An aspartate at the start of a helix lies in the middle of this site on a PilZ domain-containing protein from Oceanospirillaceae, with a polar strand on one side and helical arginines on the other. The binder is an antibody Fv. Every structure and binding outcome described here comes from a predictive model, not from measurement.

The target sequence: MVSNPVNQREHPRFQPRQTISCQDLDGRISGRVMNLSESGFMLMSNAPSDVNESLIFRLELPLTPPHQITITSETIWCQKSSYSDEYGIGIQITQIDDLAYAALRRFLGDTNQATAA

The starting design: VH: DVQLQESGPSLVKPSQTLSLTCSVTGDSITINRWSWIRKFPGNRLEYMGYVEAGDNKYYNPSLKSRISITRDTSKNQYYLDLNSVTTEDTATYYCANNFNGYWGQGTLVTVSA VL: DIVLTQSPATLSVTPGNSVSLSCRASQSVEEVLHWYQQKSHESPRLLIKFADDRESGIPSRFSGSGSGTDFTLSINSVETEDFGMYFCQQSYNSHKTFGGGTKLEIK

This is the structural model for those sequences.
């Protein structure tokens, strides 16, 4: 498992019970979400991201029905995994439309879909 | 604790540009969405537009030929410019943060010859 | 434009009684509808976000309900500090709009 530096977080993080796929709109960075909050997430990716890089990500939330959201983000940290050729990437959400935020709120509040980390 | 404060002239002549500043403390304007909203005499509220992370912008279509919203992240301030004003632009102008949870106190701008 | 129609325009109530304020959207906004209070000479105050999520610090006598096109703000046991204007606002898309407001006044 990729260890990450301790960040000062303002919102609780949740581990998804089902895989959430995540990819940037240009297709360079893709992976799976390891934890998620109202303000950010960590992903495991086959490609690195530079600190302070701005990216637009598409996330597949496993709601009923499944719901894709788009977010604007900034890379806070990136570390190569000790266990694989993957990268752990810490992402801050810097903008999200209210409709997408409503979907994120529903996901994080559903204890059948996510557990507090 | 987020605080927003509007500043600028209280009187503007017709055909001039109305320019206002919103000073933000307690949060960074580099993230989220920062809005301008006005209230006309008679209690009608109008959403004017926003600037957000990545310097993306939205303008109300009724204003888009006249409005500009910009920011200075080094001062943590964002701005409203409304060109070619008429007396119909007389209103109380508010700045507000994402979801409009925090509002400035509002500034009355009168457009009069 | 998504038009929000608030009714009634004015609602007179004796303190201690309960009221419901209506907001109807011209098309579905799902749950992306918010309620604000504005008292005389004050800035608007967010009460309820996303139809039913009461903002921190708002008294529990305020509650919201609805989704799609029909929304209700309920005030149980109105207090004297509750009198003023109430607005709904949708942010379903970037072209955000407000309702025309309901004035809550003492009977």
């Amino acid at each position: 498992m990729v260890s990450n530096p301790v960040n000062q977080r303002e919102h609780p993080r949740f581990q998804p019970r089902q895989t959430i796929s995540c990819q940037d709109l240009d297709g360079r960075i893709s992976g799976r979400v390891m934890n998620l909050s109202e303000s950010g997430f960590m992903l495991m990716s086959n490609a690195p991201s530079d600190v302070n890089e701005s990216l637009i990500f598409r996330l597949e939330l496993p709601l009923t029905p499944p719901h894709q959201i788009t977010i604007t983000s900034e890379t806070i940290w990136c570390q190569k995994s000790s266990y694989s050729d993957e990268y752990g990437i810490g992402i801050q959400i810097t903008q999200i439309d209210d409709l997408a935020y409503a979907a994120l709120r529903r996901f994080l509040g559903d204890t059948n879909q996510a557990t507090a980390a | 604790d987020v605080q927003l404060q509007e500043s600028g002239p209280s009187l503007v002549k017709p055909s001039q540009t109305l320019s206002l500043t919103c000073s933000v403390t307690g949060d960074s304007i580099t993230i989220n969405r920062w809005s301008w909203i006005r209230k006309f005499p008679g209690n009608r509220l109008e959403y004017m537009g926003y600037v957000e992370a990545g310097d993306n912008k939205y303008y109300n279509p009724s204003l888009k030929s006249r409005i500009s919203i910009t920011r200075d992240t080094s001062k943590n301030q964002y701005y409203l410019d409304l060109n070619s004003v008429t007396t119909e632009d007389t209103a109380t102008y508010y700045c507000a943060n994402n979801f409009n949870g925090y509002w400035g106190q509002g500034t009355l701008v009168t457009v009069s010859a | 434009d998504i038009v929000l129609t608030q009714s009634p325009a004015t609602l007179s109530v004796t303190p201690g009684n309960s009221v419901s304020l209506s907001c109807r959207a011209s098309q579905s906004v799902e749950e992306v509808l918010h309620w604000y209070q504005q008292k005389s000479h004050e800035s608007p105050r967010l009460l309820i976000k996303f139809a039913d999520d009461r903002e921190s610090g708002i008294p529990s006598r305020f509650s919201g309900s609805g989704s799609g096109t029909d929304f209700t703000l309920s005030i149980n046991s109105v207090e004297t500090e509750d009198f003023g204007m109430y607005f709904c606002q949708q942010s379903y898309n970037s072209h955000k709009t407000f309702g025309g407001g309901t004035k809550l006044e003492i009977k």

Antibody residues are marked HC (heavy chain) or LC (light chain) and numbered sequentially along each chain; unmarked residues are the target's. At the start, the HC lies along Thr94, Gln95 and Asp97, the LC covers the helix from Leu99 to Arg106, and both meet at the central aspartate, Asp98. Each variant is compared with the incumbent, the best design so far.

What happens with LC F50Y and LC Y92W together?

The variant is predicted to bind far worse, and the starting design stays. In the incumbent, LC Phe50 in CDR-L2 lies against Asp98, Tyr101, Ala102 and Arg105, while LC Tyr92 in CDR-L3 covers Leu99. One swap adds a hydroxyl and the other a larger ring, but the model cannot place the variant reliably, so neither can be singled out.

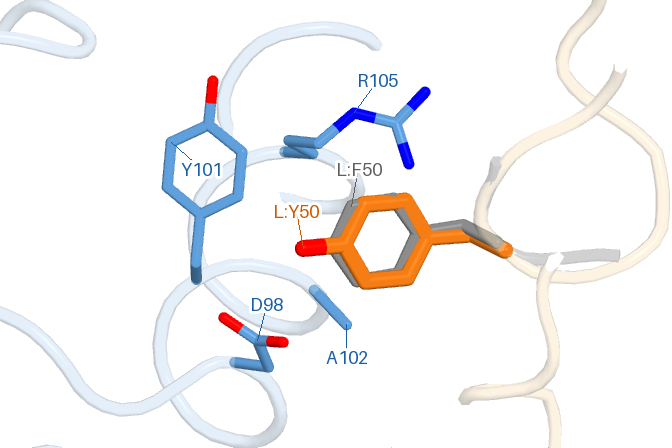
LC F50Y is overlaid on the incumbent's pose near Asp98, Tyr101, Ala102 and Arg105, with the old side chain gray, the new one orange and target residues blue. These views use one predicted model apiece and draw its polar contacts as dashes; only those that persist from model to model count as bonds in the text.

How does LC F50Y fare alongside HC I31F?

The calculation strongly disfavors this pair, so the incumbent stands. HC Ile31 in CDR-H1 rests on Thr94, where a rigid phenyl ring may fit poorly among polar neighbors. With no dependable pose and the LC swap also present, that remains a guess.

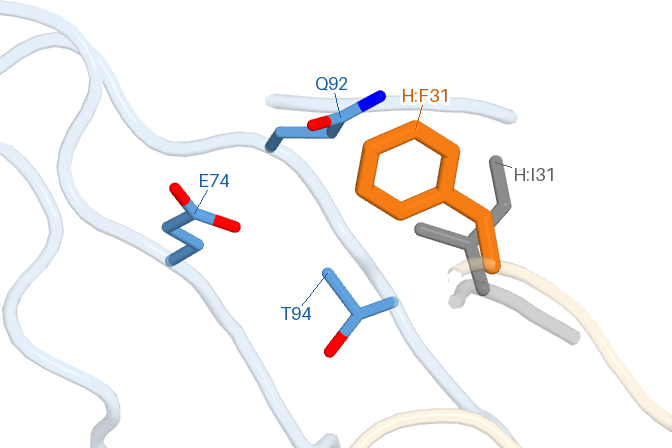
HC I31F is overlaid on the incumbent's pose beside Glu74, Gln92 and Thr94.

What about HC I31H with LC E31Q?

Predicted affinity is much lower, and both swaps are dropped. LC Glu31 in CDR-L1 touches Ala102 and forms a salt bridge with Arg106. Glutamine keeps its shape but lacks the charge that bridge needs, while histidine replaces the aliphatic HC contact with Thr94. No trustworthy complex emerges to show which matters more.

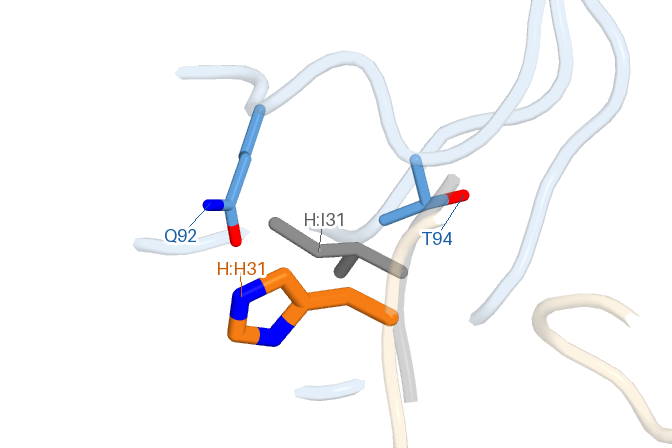
HC I31H is overlaid on the incumbent's pose next to Gln92 and Thr94.

Where do HC F99E and LC S91N lead?

They are predicted to diminish binding sharply, leaving the incumbent in place. HC Phe99 in CDR-H3 sits against Asp98 and Tyr101, and LC Ser91 in CDR-L3 hydrogen-bonds to Asp98. The variant's pose is unresolved, but glutamate would plausibly repel Asp98, and asparagine needs more room than serine.

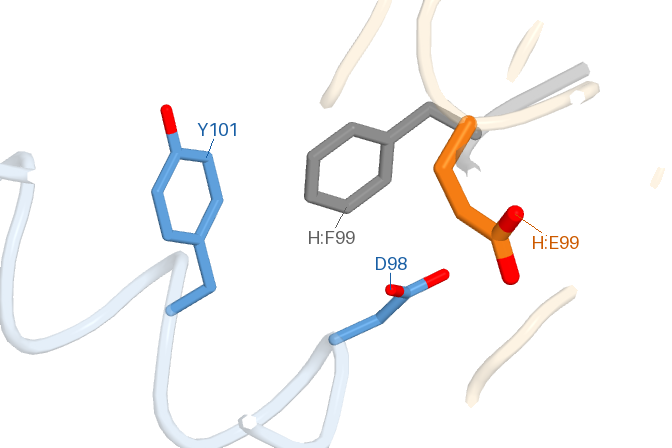
HC F99E is overlaid on the incumbent's pose by Asp98 and Tyr101.

What follows from HC R33K and HC E52G?

This variant is predicted to bind better and becomes the incumbent. HC Lys33 in CDR-H1 keeps the arginine's salt bridge to Asp97 and adds contact with Gln95. HC Gly52 in CDR-H2 gives up the glutamate's hydrogen bond to Gln95 and only grazes it, but the pose shifts and HC Ala53 gains a backbone hydrogen bond to that residue. The smaller side chains may let the loop settle against the strand, though their shares cannot be separated.

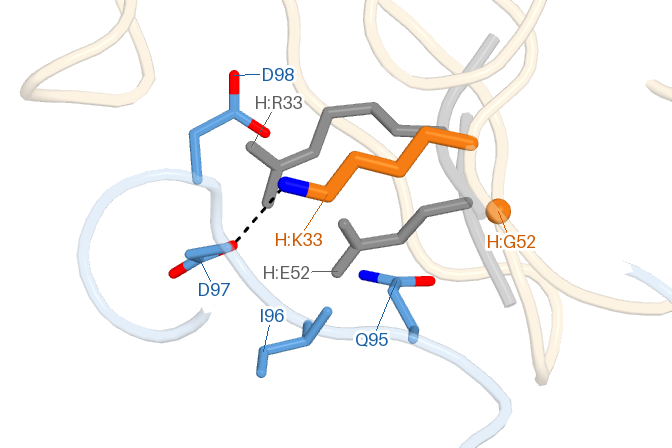
HC R33K and HC E52G are shown with Gln95, Ile96, Asp97 and Asp98.

How do LC E30Y and LC D53Y compare?

The result is expected to be a much weaker binder and is set aside. In the incumbent, LC Glu30 in CDR-L1 pairs with Arg106, and LC Asp53 in CDR-L2 with Arg105. Tyrosine can stack on arginine but cannot offset its charge. Losing these salt bridges is a likely cause, although the model finds no reliable arrangement.

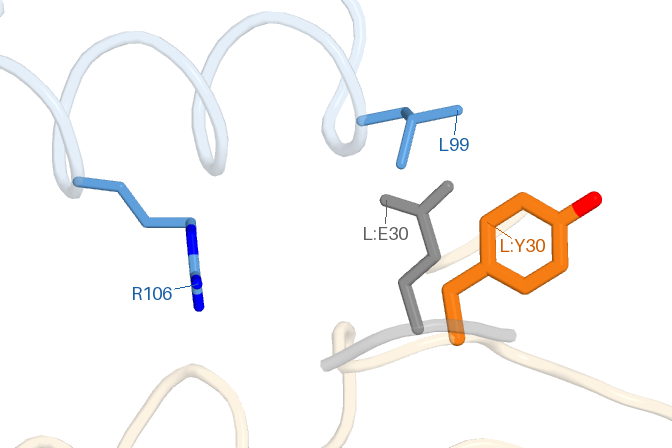
LC E30Y is shown with Leu99 and Arg106.

What do HC I31K and HC N56D do?

Predicted affinity is higher, and both swaps carry forward. HC Lys31 still lies against Thr94, and its long side chain also reaches Gln92 for a hydrogen bond. In CDR-H2, HC Asp56 hydrogen-bonds to Gln95, which the asparagine only brushed, and HC Ala53 now rests against Gln95 too. Either swap could help, since each supplies a partner for a target amide.

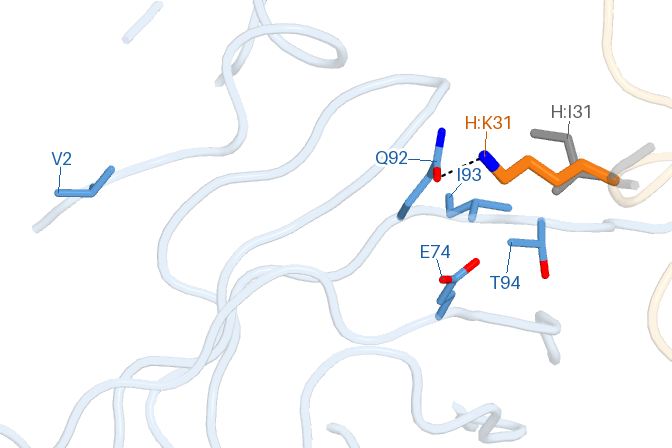
HC I31K is shown among Val2, Glu74, Gln92, Ile93 and Thr94.

What comes of HC D56F with LC V32G?

The variant is heavily disfavored by the calculation, and the incumbent remains. Phenylalanine cannot reproduce the hydrogen bond from HC Asp56 to Gln95. Glycine removes the side chain with which LC Val32 in CDR-L1 meets Asp98 and Leu99, possibly leaving a gap. The variant's placement is too uncertain to confirm either explanation.

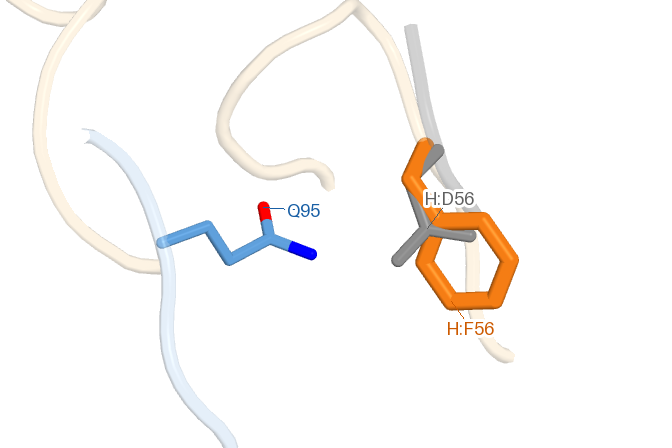
HC D56F is overlaid on the incumbent's pose next to Gln95.

How does HC N98Q perform with LC F50Y?

Predicted affinity is about the same, so the incumbent is kept. In CDR-H3, HC Asn98 hardly reaches Asp98, whereas the longer glutamine hydrogen-bonds to it and to the Ile96 backbone. LC Tyr50 bonds to the Asp98 backbone while still covering Tyr101, Ala102 and Arg105, and LC Lys96 gains a salt bridge to Asp98. These contacts do not explain the flat result. They do show that tyrosine can fit at LC position 50 in this setting.

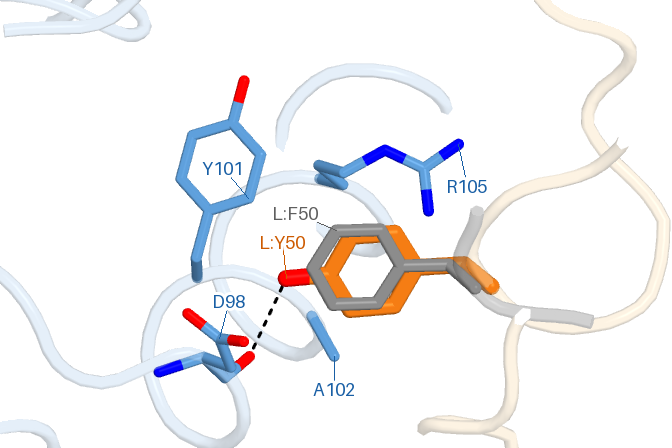
LC F50Y is shown with Asp98, Tyr101, Ala102 and Arg105.

What is the effect of HC K31S and HC K33Y?

The variant is predicted to bind much worse and is not kept. Serine is probably too short to match the reach of HC Lys31 to Gln92, and tyrosine cannot replace the salt bridge from HC Lys33 to Asp97. Both readings are inferences, because no credible pose is obtained.

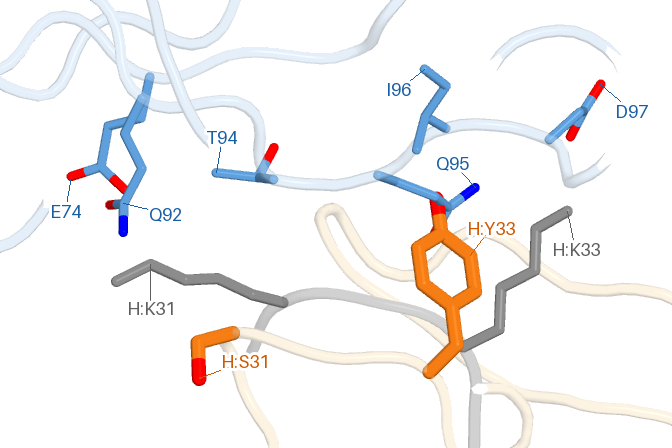
HC K31S and HC K33Y are overlaid on the incumbent's pose near Glu74, Gln92, Thr94, Gln95 and Asp97.

What if HC N98Q is combined with HC N100G?

The combination is predicted to boost binding and takes over as the incumbent. HC Gln98 again bonds to Asp98 and the Ile96 backbone, and the LC Lys96 salt bridge to Asp98 reappears. Meanwhile HC Lys31 loses its hydrogen bond to Gln92, and LC Phe50 its contact with Asp98. HC position 100 has no lasting target contact before or after. Glycine there may help CDR-H3 adopt a suitable shape, but neither swap is tested alone.

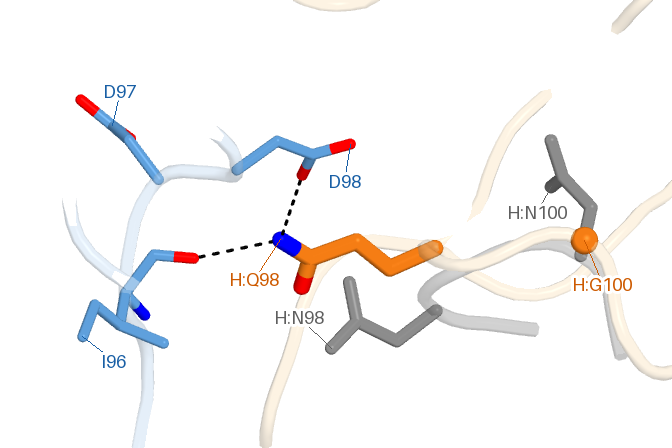
HC N98Q and HC N100G are shown with Ile96, Asp97 and Asp98.

How does the calculation treat HC K31T with LC F50H?

It disfavors them, and the incumbent holds. HC Thr31 keeps contact with Thr94 but not Gln92. LC His50 still meets Tyr101 and Ala102 and also touches Arg105, yet LC Lys49 now sits close to that arginine's like charge. HC Phe99 and LC Val32 lose contact with Asp98, and LC Glu31 with Ala102, suggesting a looser fit on the helix.

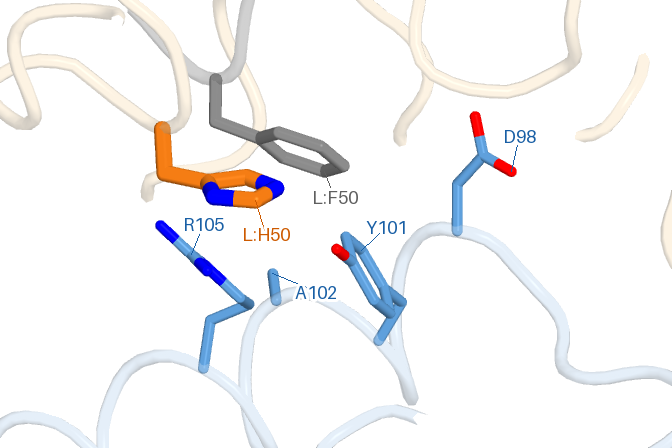
LC F50H is shown with Asp98, Tyr101, Ala102 and Arg105.

What do LC E30T and LC S91P bring?

Predicted affinity is far lower, so neither is adopted. LC Glu30 now only skims Leu99, whereas LC Ser91 touches Asp98 and hydrogen-bonds to it. Proline has no hydroxyl or backbone NH to donate and may distort CDR-L3. That makes it the likelier cause, though there is no reliable structure to check.

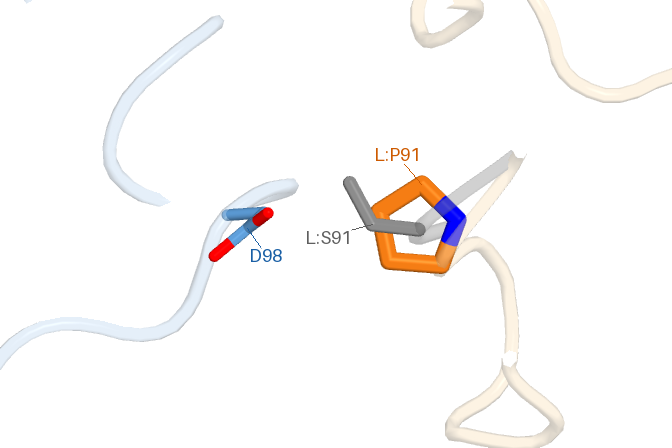
LC S91P is overlaid on the incumbent's pose beside Asp98.

What happens on making LC E31I and LC F50N?

This variant is expected to be a weaker binder, and the incumbent stays. LC Ile31 retains contact with Ala102 but loses the Arg106 salt bridge, and LC Asn50 touches Ala102 but no longer Tyr101. The pose shifts: HC Phe99 trades Asp98 for Ile96, HC Ala53 stops resting on Gln95, and LC Lys49 nears Arg105. The lost charge and the lost ring could both contribute.

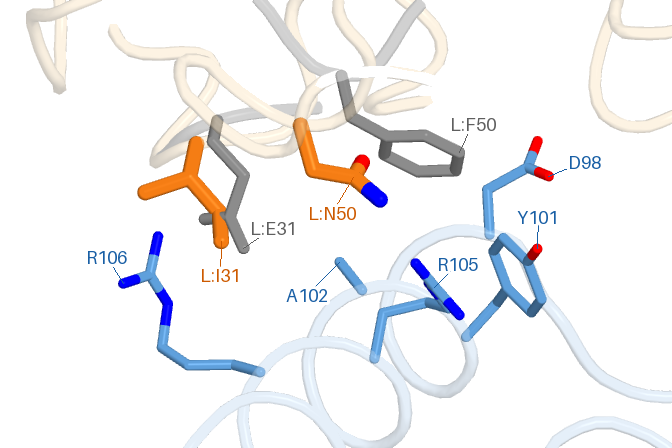
LC F50N and LC E31I are shown with Asp98, Tyr101, Ala102, Arg105 and Arg106.

How does LC S91P fare with LC E30R?

The pair is predicted to diminish binding greatly and is discarded. The model again gives no usable pose. Arginine would put positive charge near Arg106, and proline again removes the serine's bond to Asp98. The shared swap strengthens suspicion of proline, without clearing either replacement for LC Glu30.

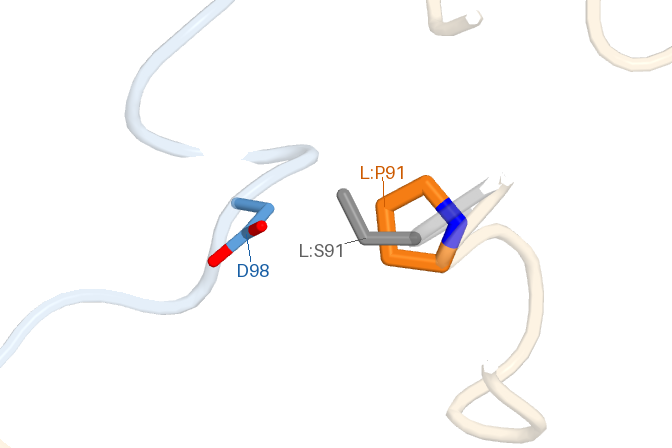
LC S91P is overlaid on the incumbent's pose, with Asp98 drawn.

What about HC K33R with HC G52D?

They are predicted to bind worse, and the incumbent is retained. HC Arg33 touches Asp97 without the lysine's salt bridge or its Gln95 contact. HC Asp52 presses against Gln95, while HC Asp56 loses its hydrogen bond there. Arginine does bridge to Asp97 in the starting design, so the problem may be crowding within this combination.

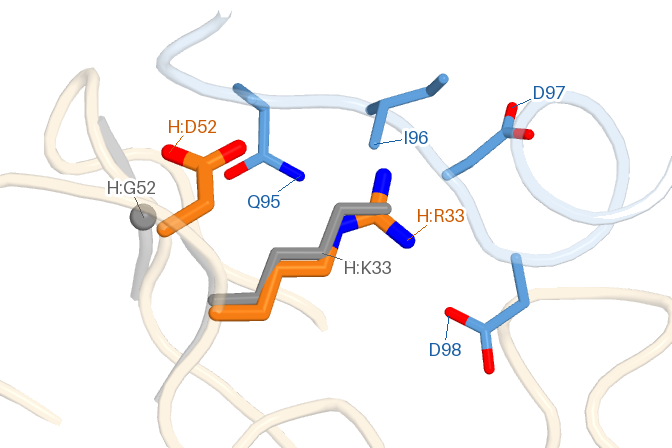
HC K33R and HC G52D are shown with Gln95, Ile96, Asp97 and Asp98.

Which design comes out best overall?

It carries HC I31K, R33K, E52G, N56D, N98Q and N100G, with the LC unchanged. It is predicted to bind far better than the starting design, and its interface is modelled with confidence.

The final design: VH: DVQLQESGPSLVKPSQTLSLTCSVTGDSITKNKWSWIRKFPGNRLEYMGYVGAGDDKYYNPSLKSRISITRDTSKNQYYLDLNSVTTEDTATYYCANQFGGYWGQGTLVTVSA VL: DIVLTQSPATLSVTPGNSVSLSCRASQSVEEVLHWYQQKSHESPRLLIKFADDRESGIPSRFSGSGSGTDFTLSINSVETEDFGMYFCQQSYNSHKTFGGGTKLEIK

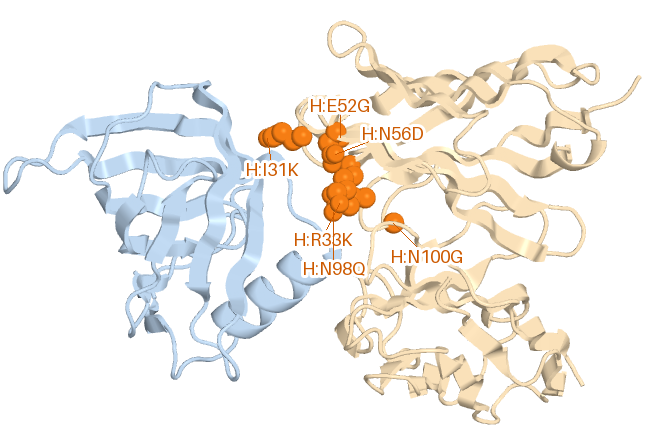
The final complex is shown with the target pale blue, the binder pale orange and side chains that differ from the start as orange spheres.

What does this target want from a binder?

Along the strand and loop, the predictions favor long, flexible or polar partners: HC Lys31 over Gln92 and Thr94, HC Lys33 paired with Asp97, and HC Asp56 bonded to Gln95. Backbone hydrogen bonds run from HC Asn32 to Thr94 and from HC Ala53 to Gln95, with glycine at HC position 52 apparently leaving room.

At Asp98, they favor donors and positive charge from HC Gln98, LC Ser91 and LC Lys96, with glycine nearby at HC position 100. The helix suits nonpolar cover, with HC Phe99 and LC Phe50 around Tyr101 and LC Val32 and LC Tyr92 on Leu99. Its arginines, Arg105 and Arg106, suit the carboxylates of LC Asp53 and LC Glu31.

The predictions argue against removing those salt bridges, putting acid beside Asp98, placing proline at LC position 91, or trading the ring at LC position 50 for a smaller polar group. Because all swaps come in pairs, each single-position preference remains an inference.